# Substitutions in a minibinder against a Bacteroidaceae HU domain-containing protein

The starting design is a 67-residue minibinder that lays two helices against an HU domain-containing protein from Bacteroidaceae. All structures and binding effects described here are computed, and none has been measured.

Target sequence: MKKTVTYSVVGRVNPADRESGEVKYYAQSQARGEMGIREIAERIHQMCTVTRADVMAVLTGLEDIVSEGLQGGEIVRLGELGSLQLSLSGEGAATEDTYTDSMIEKVRVLFRPGTVMQEAINNLAFEKVPVKYKKEEEEEEEEEGGLGA

Starting design: SGESLDQLLRRWKAARRELQNIIRNAPDPNSPEAQRRIAAQKRRILEILSEIGDWFGRELRRRLRGQ

Backbone model:
């Protein structure tokens, strides 16, 4: 099975040369699909002797535990895979004494990948595809193989 | 050597079950004593999550090197 990262090209006006109106084309990732939590559980089940149901219970429990860790201001470490933490942004104050939490305007979750994740994507093969309105392509193949027609 | 994926997933399951027991068995789950026990158990669960991530990171590294 050929493993490629699918991409399409997108035209953009060069910000450094807006007066010329020159358009250049850049790669944009085009997802081939999604791996849902049930497929993830099946793959983990195949790597161990723990039942599929128990793996699912672990995976669904992650949502609660990770969320609670972040809500408590903790860095949630996923070992060698990376970590999750909150990032804050907002207004500045002239002095430390005058900063209040109402000046915090945005909170985001940041994922900091571990080095092994970067290593995993160093040897990718790429495949150019048209912009595929993504909703329809896989449904056509499944309908072909589907119902008792 | 280290802990297998099987052992890690079972520890995670057991640690979550213990959290539920702590909450269920507390006379007042909102008391400072209960909240300290709940927080300590949640930290323990997060530590196991990190160990699971370590296992997957080592496995990914092994496969990248053809081992």
């Amino acid at each position: 099975m050929k493993k490629t990262v699918t991409y399409s090209v997108v035209g953009r006006v060069n910000p450094a040369d807006r007066e010329s109106g020159e358009v250049k084309y850049y790669a944009q990732s085009q997802a081939r699909g999604e791996m849902g939590i049930r497929e993830i559980a099946e793959r983990i089940h195949q790597m161990c002797t723990v039942t599929r149901a128990d793996v699912m219970a672990v995976l669904t429990g992650l949502e609660d535990i990770v969320s609670e860790g972040l809500q408590g201001g903790e860095i949630v470490r996923l070992g060698e895979l990376g970590s999750l933490q909150l990032s804050l942004s907002g207004e500045g104050a002239a002095t430390e004494d005058t900063y209040t939490d109402s000046m915090i305007e945005k909170v985001r979750v940041l994922f900091r990948p571990g080095t092994v994740m970067q290593e995993a994507i160093n040897n990718l093969a790429f495949e150019k595809v048209p912009v595929k309105y993504k909703k329809e392509e896989e449904e056509e193949e499944e309908e072909e193989g589907g119902l008792g027609a | 050597s280290g802990e297998s994926l099987d052992q890690l997933l079972r520890r995670w399951k057991a640690a979550r079950r213990e959290l539920q027991n702590i909450i269920r068995n507390a006379p007042d789950p909102n008391s400072p004593e209960a909240q300290r026990r709940i927080a300590a158990q949640k930290r323990r669960i997060l530590e196991i999550l990190s160990e699971i991530g370590d296992w997957f990171g080592r496995e990914l590294r092994r496969r990248l090197r053809g081992q």

On the binder's first helix, Leu5, Asp6 and Arg10 meet the target loop from Cys48 to Val50, while Leu9 and Trp12 reach a target helix bearing Val58, Leu62 and Ile65. On the second helix, binder Leu49 rests against target Leu62 and Leu78. Farther along, binder Trp55 and Phe56 gather around target Met47, and binder Leu60 and Leu64 lie along the target helix bearing Val116 and Ala120.

## Mutant 1: K42Q and R61Y

Q: Which direction does predicted affinity move with K42Q and R61Y?

A: Downward. In the starting design, binder Lys42 and Arg61 form salt bridges from the second helix to target Glu68 and Glu80. Losing both positive charges plausibly hurts, but the mutant cannot be placed reliably, and neither substitution is tested alone.

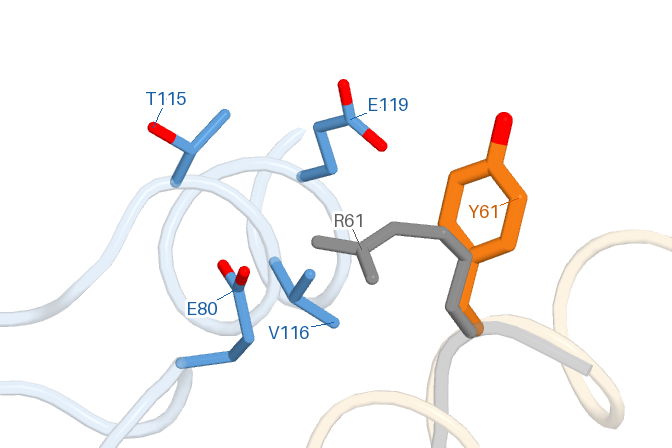
R61Y near target Glu80 and Val116, with the old side chain gray, the new one orange and target residues blue. Dashes in these pictures mark polar contacts in a single prediction; the text counts only contacts that most of the models share.

## Mutant 2: W12L

Q: True or false: W12L strengthens predicted binding.

A: False; it is essentially unchanged. Binder Trp12 covers target Val58, Leu62 and Ile65. Leucine keeps the first two, which apparently suffices here, even though binder Leu9 also loses target Val58. Tryptophan stays.

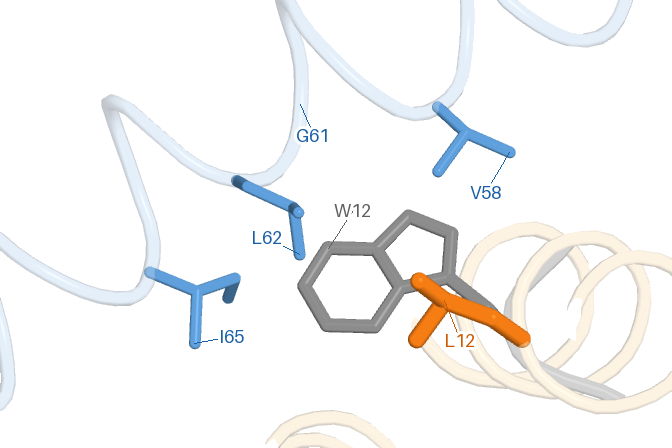
W12L beside target Val58, Leu62 and Ile65.

## Mutant 3: D6W

Q: What's the binding verdict on D6W?

A: Unfavorable: weaker predicted binding. Binder Asp6 hydrogen-bonds to the side chain and backbone of target Thr49. Tryptophan only leans on target Val50, and binder Arg10 loses its own bond to that threonine. The loop seems to prefer a small polar partner.

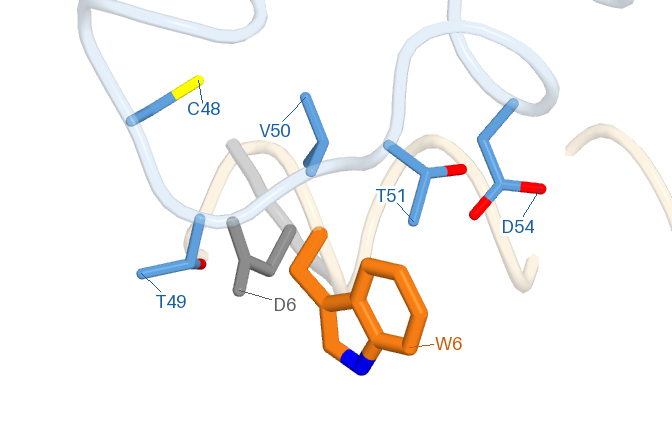
D6W at target Cys48, Thr49 and Val50.

## Mutant 4: L60F

Q: Is the L60F mutant a stronger binder than the best design so far?

A: No, it is predicted to be weaker. Phenylalanine touches target Val116 and Ala120 just as leucine does, but other contacts slip, including binder Phe56 against target Leu81. The larger ring may nudge the binder out of its fit.

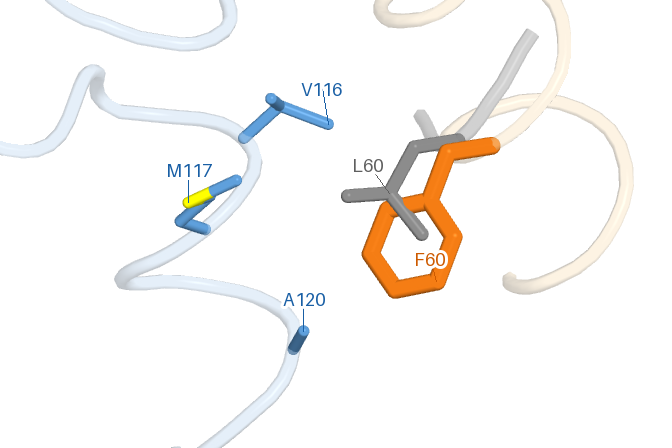
L60F beside target Val116, Met117 and Ala120.

## Mutant 5: L9E and G57T

Q: Which way does predicted affinity move with L9E and G57T?

A: Sharply downward, and no dependable bound structure emerges. Binder Leu9 sits against target Val50 and Val58, a greasy setting for a charge. Binder Gly57 grazes target Glu80, Leu81 and Val116, where threonine may lack room. Either substitution could be responsible.

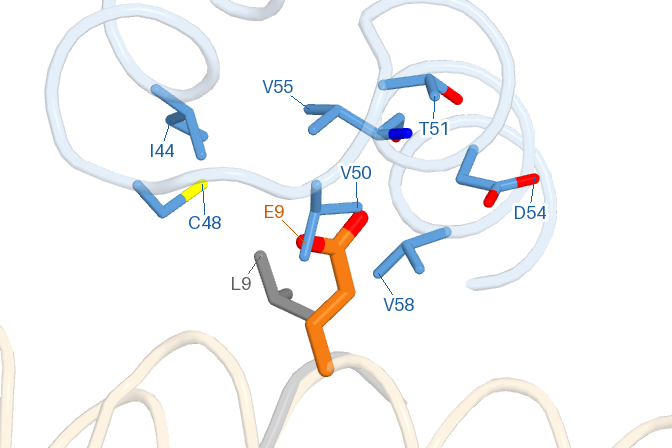
L9E laid onto the earlier design's pose, near target Val50, Asp54 and Val58.

## Mutant 6: D54A

Q: True or false: D54A in the binder strengthens predicted binding.

A: False; it gets weaker. Binder Asp54 rests on target Gly79 and hydrogen-bonds to the backbone of target Glu80, despite their like charges. Alanine removes the repulsion but hardly reaches the loop, suggesting that the bond and the fit outweigh the charge penalty.

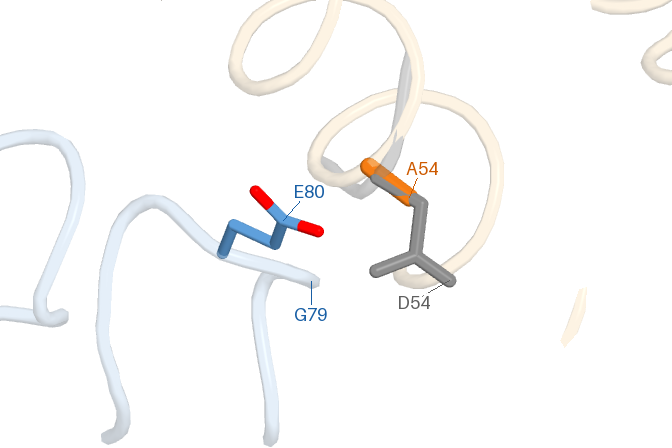
D54A next to target Gly79 and Glu80.

## Mutant 7: R43Q and R63F

Q: What's the binding verdict on R43Q with R63F?

A: Unfavorable: modelled binding weakens. Binder Arg43 and Arg63, on the second helix, only brush target Glu74 and Met47, and their replacements make no lasting contact. Binder Asp6 also loses target Val50, but these small changes do not clearly explain the result.

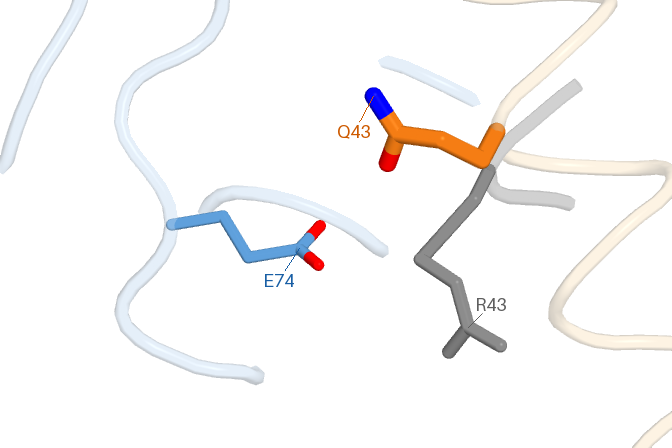
R43Q near target Glu74.

## Mutant 8: D6S and R16H

Q: Does the mutant with D6S and R16H bind more strongly than the best design so far?

A: Yes, it is predicted to, and both substitutions carry forward. Binder Ser6 keeps the hydrogen bonds to target Thr49 with less bulk and no charge, which may be easier to accommodate. On the same helix, binder His16 touches target Gly61 as arginine does. Their contributions cannot be separated.

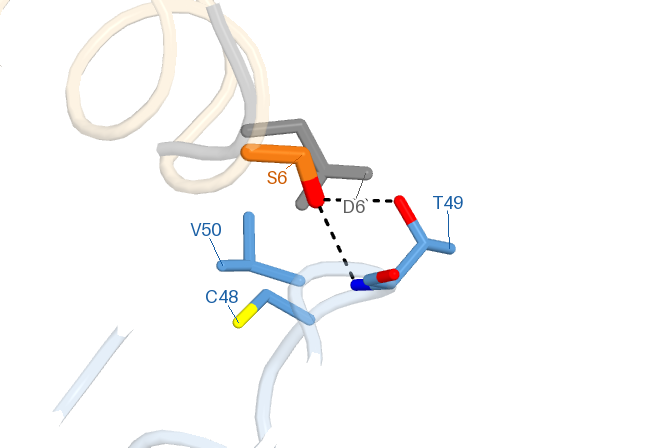
D6S at target Cys48, Thr49 and Val50.

## Mutant 9: K42F and S50E

Q: Which direction does predicted affinity move with K42F and S50E?

A: Upward, and both are kept. Binder Phe42 gives up lysine's salt bridge to target Glu68 but lies across target Ile65, Glu68 and Gly69, where glycine may leave room for a flat ring. Binder Glu50 trades serine's hydrogen bond to the target Gly79 backbone for contact with the oppositely charged target Arg77. Either could help, as could a new salt bridge from binder Arg65 to target Glu119.

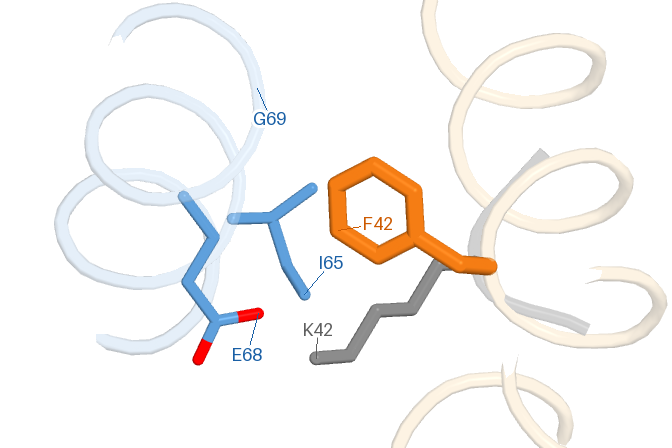
K42F beside target Ile65, Glu68 and Gly69.

## Mutant 10: L49N and L64M

Q: True or false: L49N with L64M strengthens predicted binding.

A: False; it gets much weaker. Binder Leu49 nestles against target Leu62 and Leu78, which polar asparagine only skims. Binder Met64 retains leucine's contacts with target Glu119 and Ala120, so position 49 is the likelier cause, though it is not isolated.

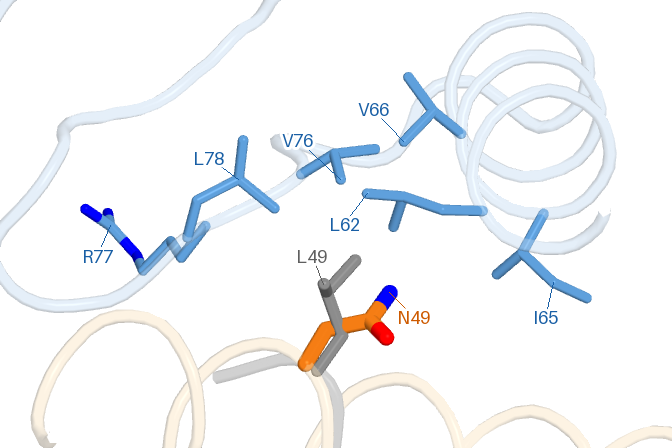
L49N among target Leu62, Ile65 and Leu78.

## Mutant 11: W12L and L49F

Q: What's the binding verdict on W12L with L49F?

A: Very unfavorable: far weaker predicted binding. Of tryptophan's partners on the target, binder Leu12 keeps only Val58, while binder Phe49 holds target Leu62 but loses Leu78. W12L alone is neutral in the starting design, so the trouble may lie with the ring at 49 or with the combination.

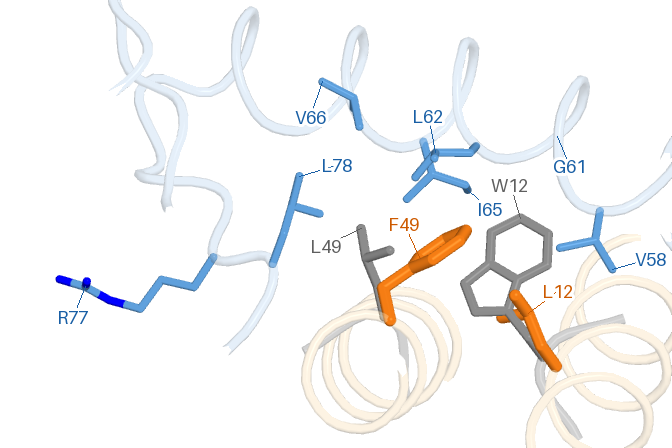
L49F and W12L around target Val58, Leu62 and Leu78.

## Mutant 12: L9Y

Q: Is the L9Y mutant a stronger binder than the best design so far?

A: No, it is predicted to be far weaker, and its placement is uncertain. Binder Leu9 fits against target Val50, in a space probably too tight for tyrosine's ring and hydroxyl.

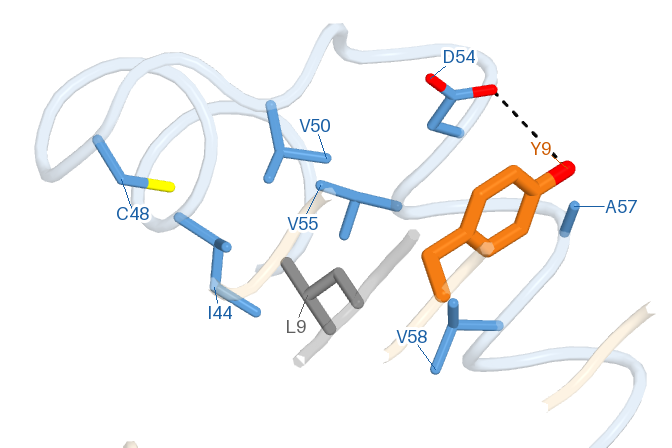
L9Y laid onto the earlier design's pose, near target Val50, Val55 and Val58.

## Mutant 13: K13E

Q: Where does predicted affinity move with K13E?

A: Nowhere; it stays put, and lysine remains. Binder Lys13, on the first helix, forms a salt bridge with target Asp54, whereas glutamate sets a like charge beside it. That a reversal matters so little suggests the bridge contributes little.

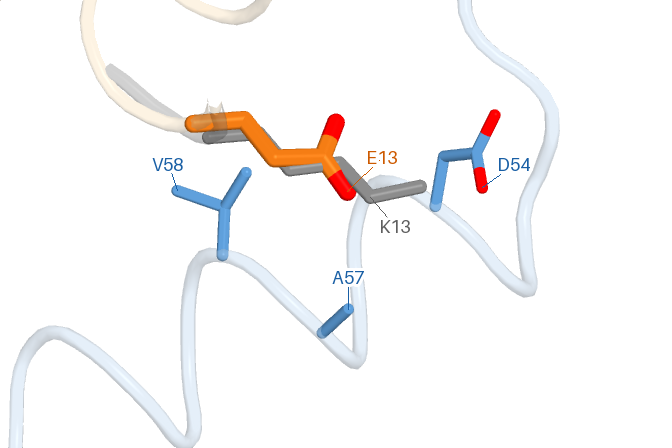
K13E near target Asp54, Ala57 and Val58.

## Mutant 14: N21D

Q: True or false: N21D strengthens predicted binding.

A: False; it is essentially unchanged, and the substitution is dropped. Neither side chain at this first-helix position stays in touch with the target, which likely explains the indifference.

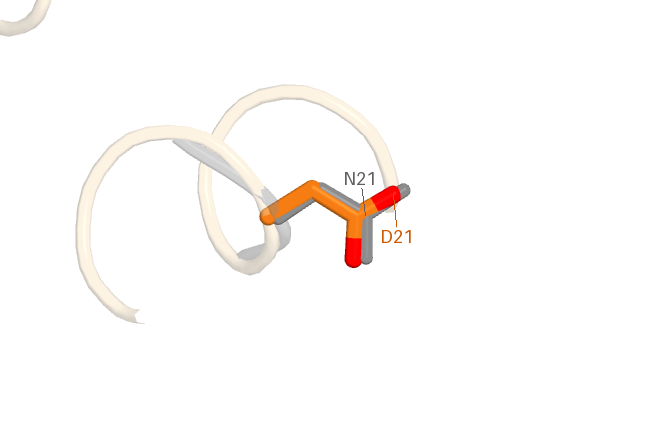
N21D, with no target residue close enough to draw.

## Mutant 15: L5F and H16N

Q: What's the binding verdict on L5F with H16N?

A: Very unfavorable: computed binding is much weaker. Binder Phe5 leaves target Cys48 for Val50, Val55 and Val58, while binder Ser6 and Arg10 lose hydrogen bonds to target Thr49, as though the ring pries them away. Binder Asn16 also gives up most of histidine's contact with target Gly61 and Ile65, so both substitutions may contribute.

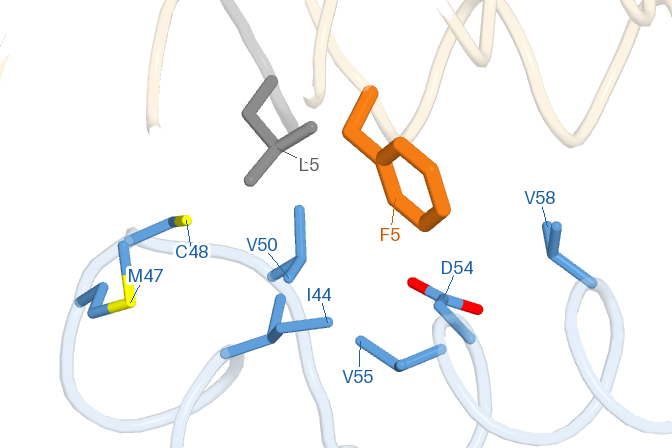
L5F among target Cys48, Val50, Val55 and Val58.

## Mutant 16: L49D and R58H

Q: Do L49D and R58H make a stronger binder than the best design so far?

A: No, a far weaker one is predicted, with no trustworthy bound arrangement. Binder Arg58 has no persistent target contact to lose. Suspicion falls on binder Asp49, whose charge would be costly to bury where leucine meets target Leu62 and Leu78.

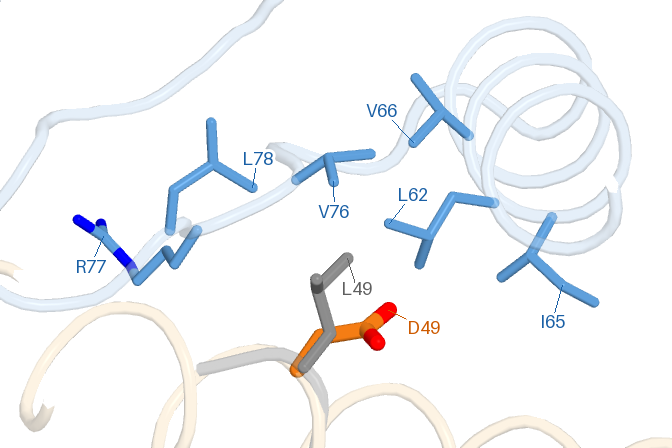
L49D laid onto the earlier design's pose, near target Leu62 and Leu78.

## Mutant 17: K13N

Q: Which direction does predicted affinity move with K13N?

A: Upward, and the substitution carries forward. Binder Asn13 replaces the salt bridge with hydrogen bonds to the backbone of target Asp54 and Val58, and both it and binder Leu9 settle against that valine. Since glutamate brings no gain here, the benefit probably comes from the short amide's fit more than from removing the positive charge.

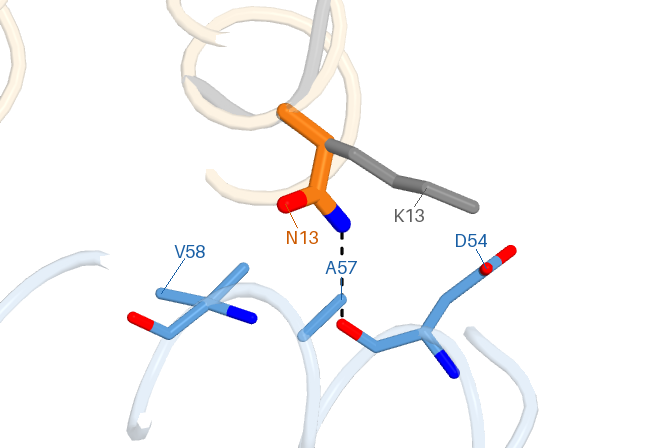
K13N beside target Asp54, Ala57 and Val58.

## Mutant 18: W12R and F42K

Q: True or false: W12R with F42K strengthens predicted binding.

A: False; it gets far weaker, and how the mutant sits is unclear. Binder Trp12 and Phe42 cover the target helix from Val58 to Gly69, and both become charged. Earlier designs tolerate Lys42, so arginine on this hydrophobic surface is the stronger suspect.

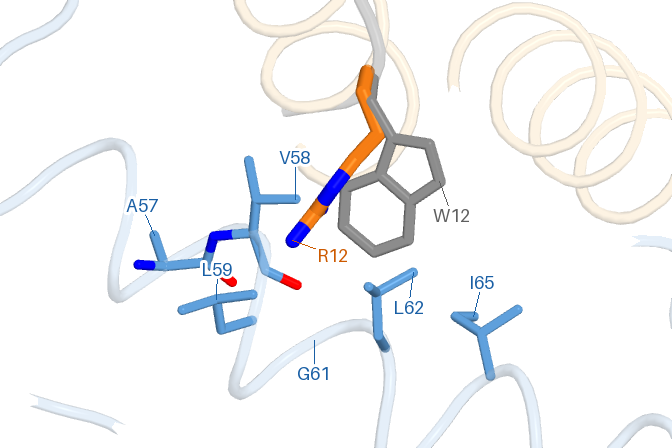
W12R laid onto the earlier design's pose, near target Val58, Leu62 and Ile65.

## Mutant 19: W12L and L49W

Q: What's the binding verdict on W12L with L49W?

A: Very unfavorable: predicted binding drops steeply. Binder Trp49 reaches target Val58 and Leu62 but loses leucine's hold on Leu78, and binder Leu12 touches only target Val58. The same two side chains in swapped places apparently fit this surface much less well.

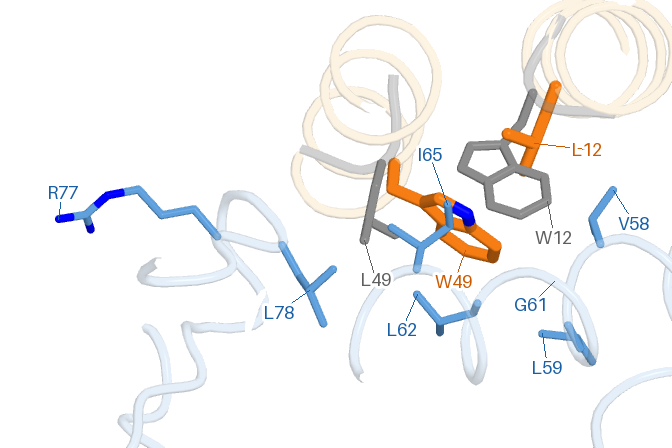
L49W and W12L around target Val58, Leu62 and Leu78.

## The final design

The best design overall is mutant 17, which carries D6S, K13N, R16H, K42F and S50E. It is predicted to bind far better than the start, and its interface is modelled with confidence.

Final sequence: SGESLSQLLRRWNAAHRELQNIIRNAPDPNSPEAQRRIAAQFRRILEILEEIGDWFGRELRRRLRGQ

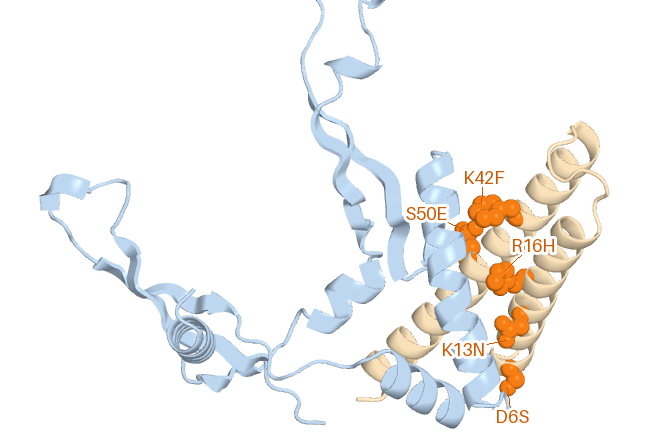
The whole final complex, with the target pale blue, the binder pale orange and side chains that differ from the start as orange spheres.

## What this target wants from a binder

The predictions favor a closely fitted hydrophobic center, with binder Leu9, Trp12 and Leu49 covering target Val50, Val58, Leu62, Ile65 and Leu78. Leucine can stand in at binder position 12 in the starting design, but every mutant that alters position 9 or 49 fares far worse. Binder Phe56 and Leu60 extend the nonpolar contact to target Met47 and Val116.

Around that center, the predictions favor short polar side chains that reach the target's backbone: binder Ser6 at target Thr49, binder Asn13 at target Asp54 and Val58, and binder Asp54 at target Glu80. Binder Ser6 is favored together with His16, and binder Phe42, over target Ile65 to Gly69, together with binder Glu50 beside target Arg77.

They disfavor charged or polar groups in the hydrophobic center, and larger rings at binder positions 6, 9 and 60, and probably at 5 and 49. Salt bridges are worth judging one at a time, since the favored design gives up those at binder positions 13 and 42 while keeping the one from binder Arg61 to target Glu80.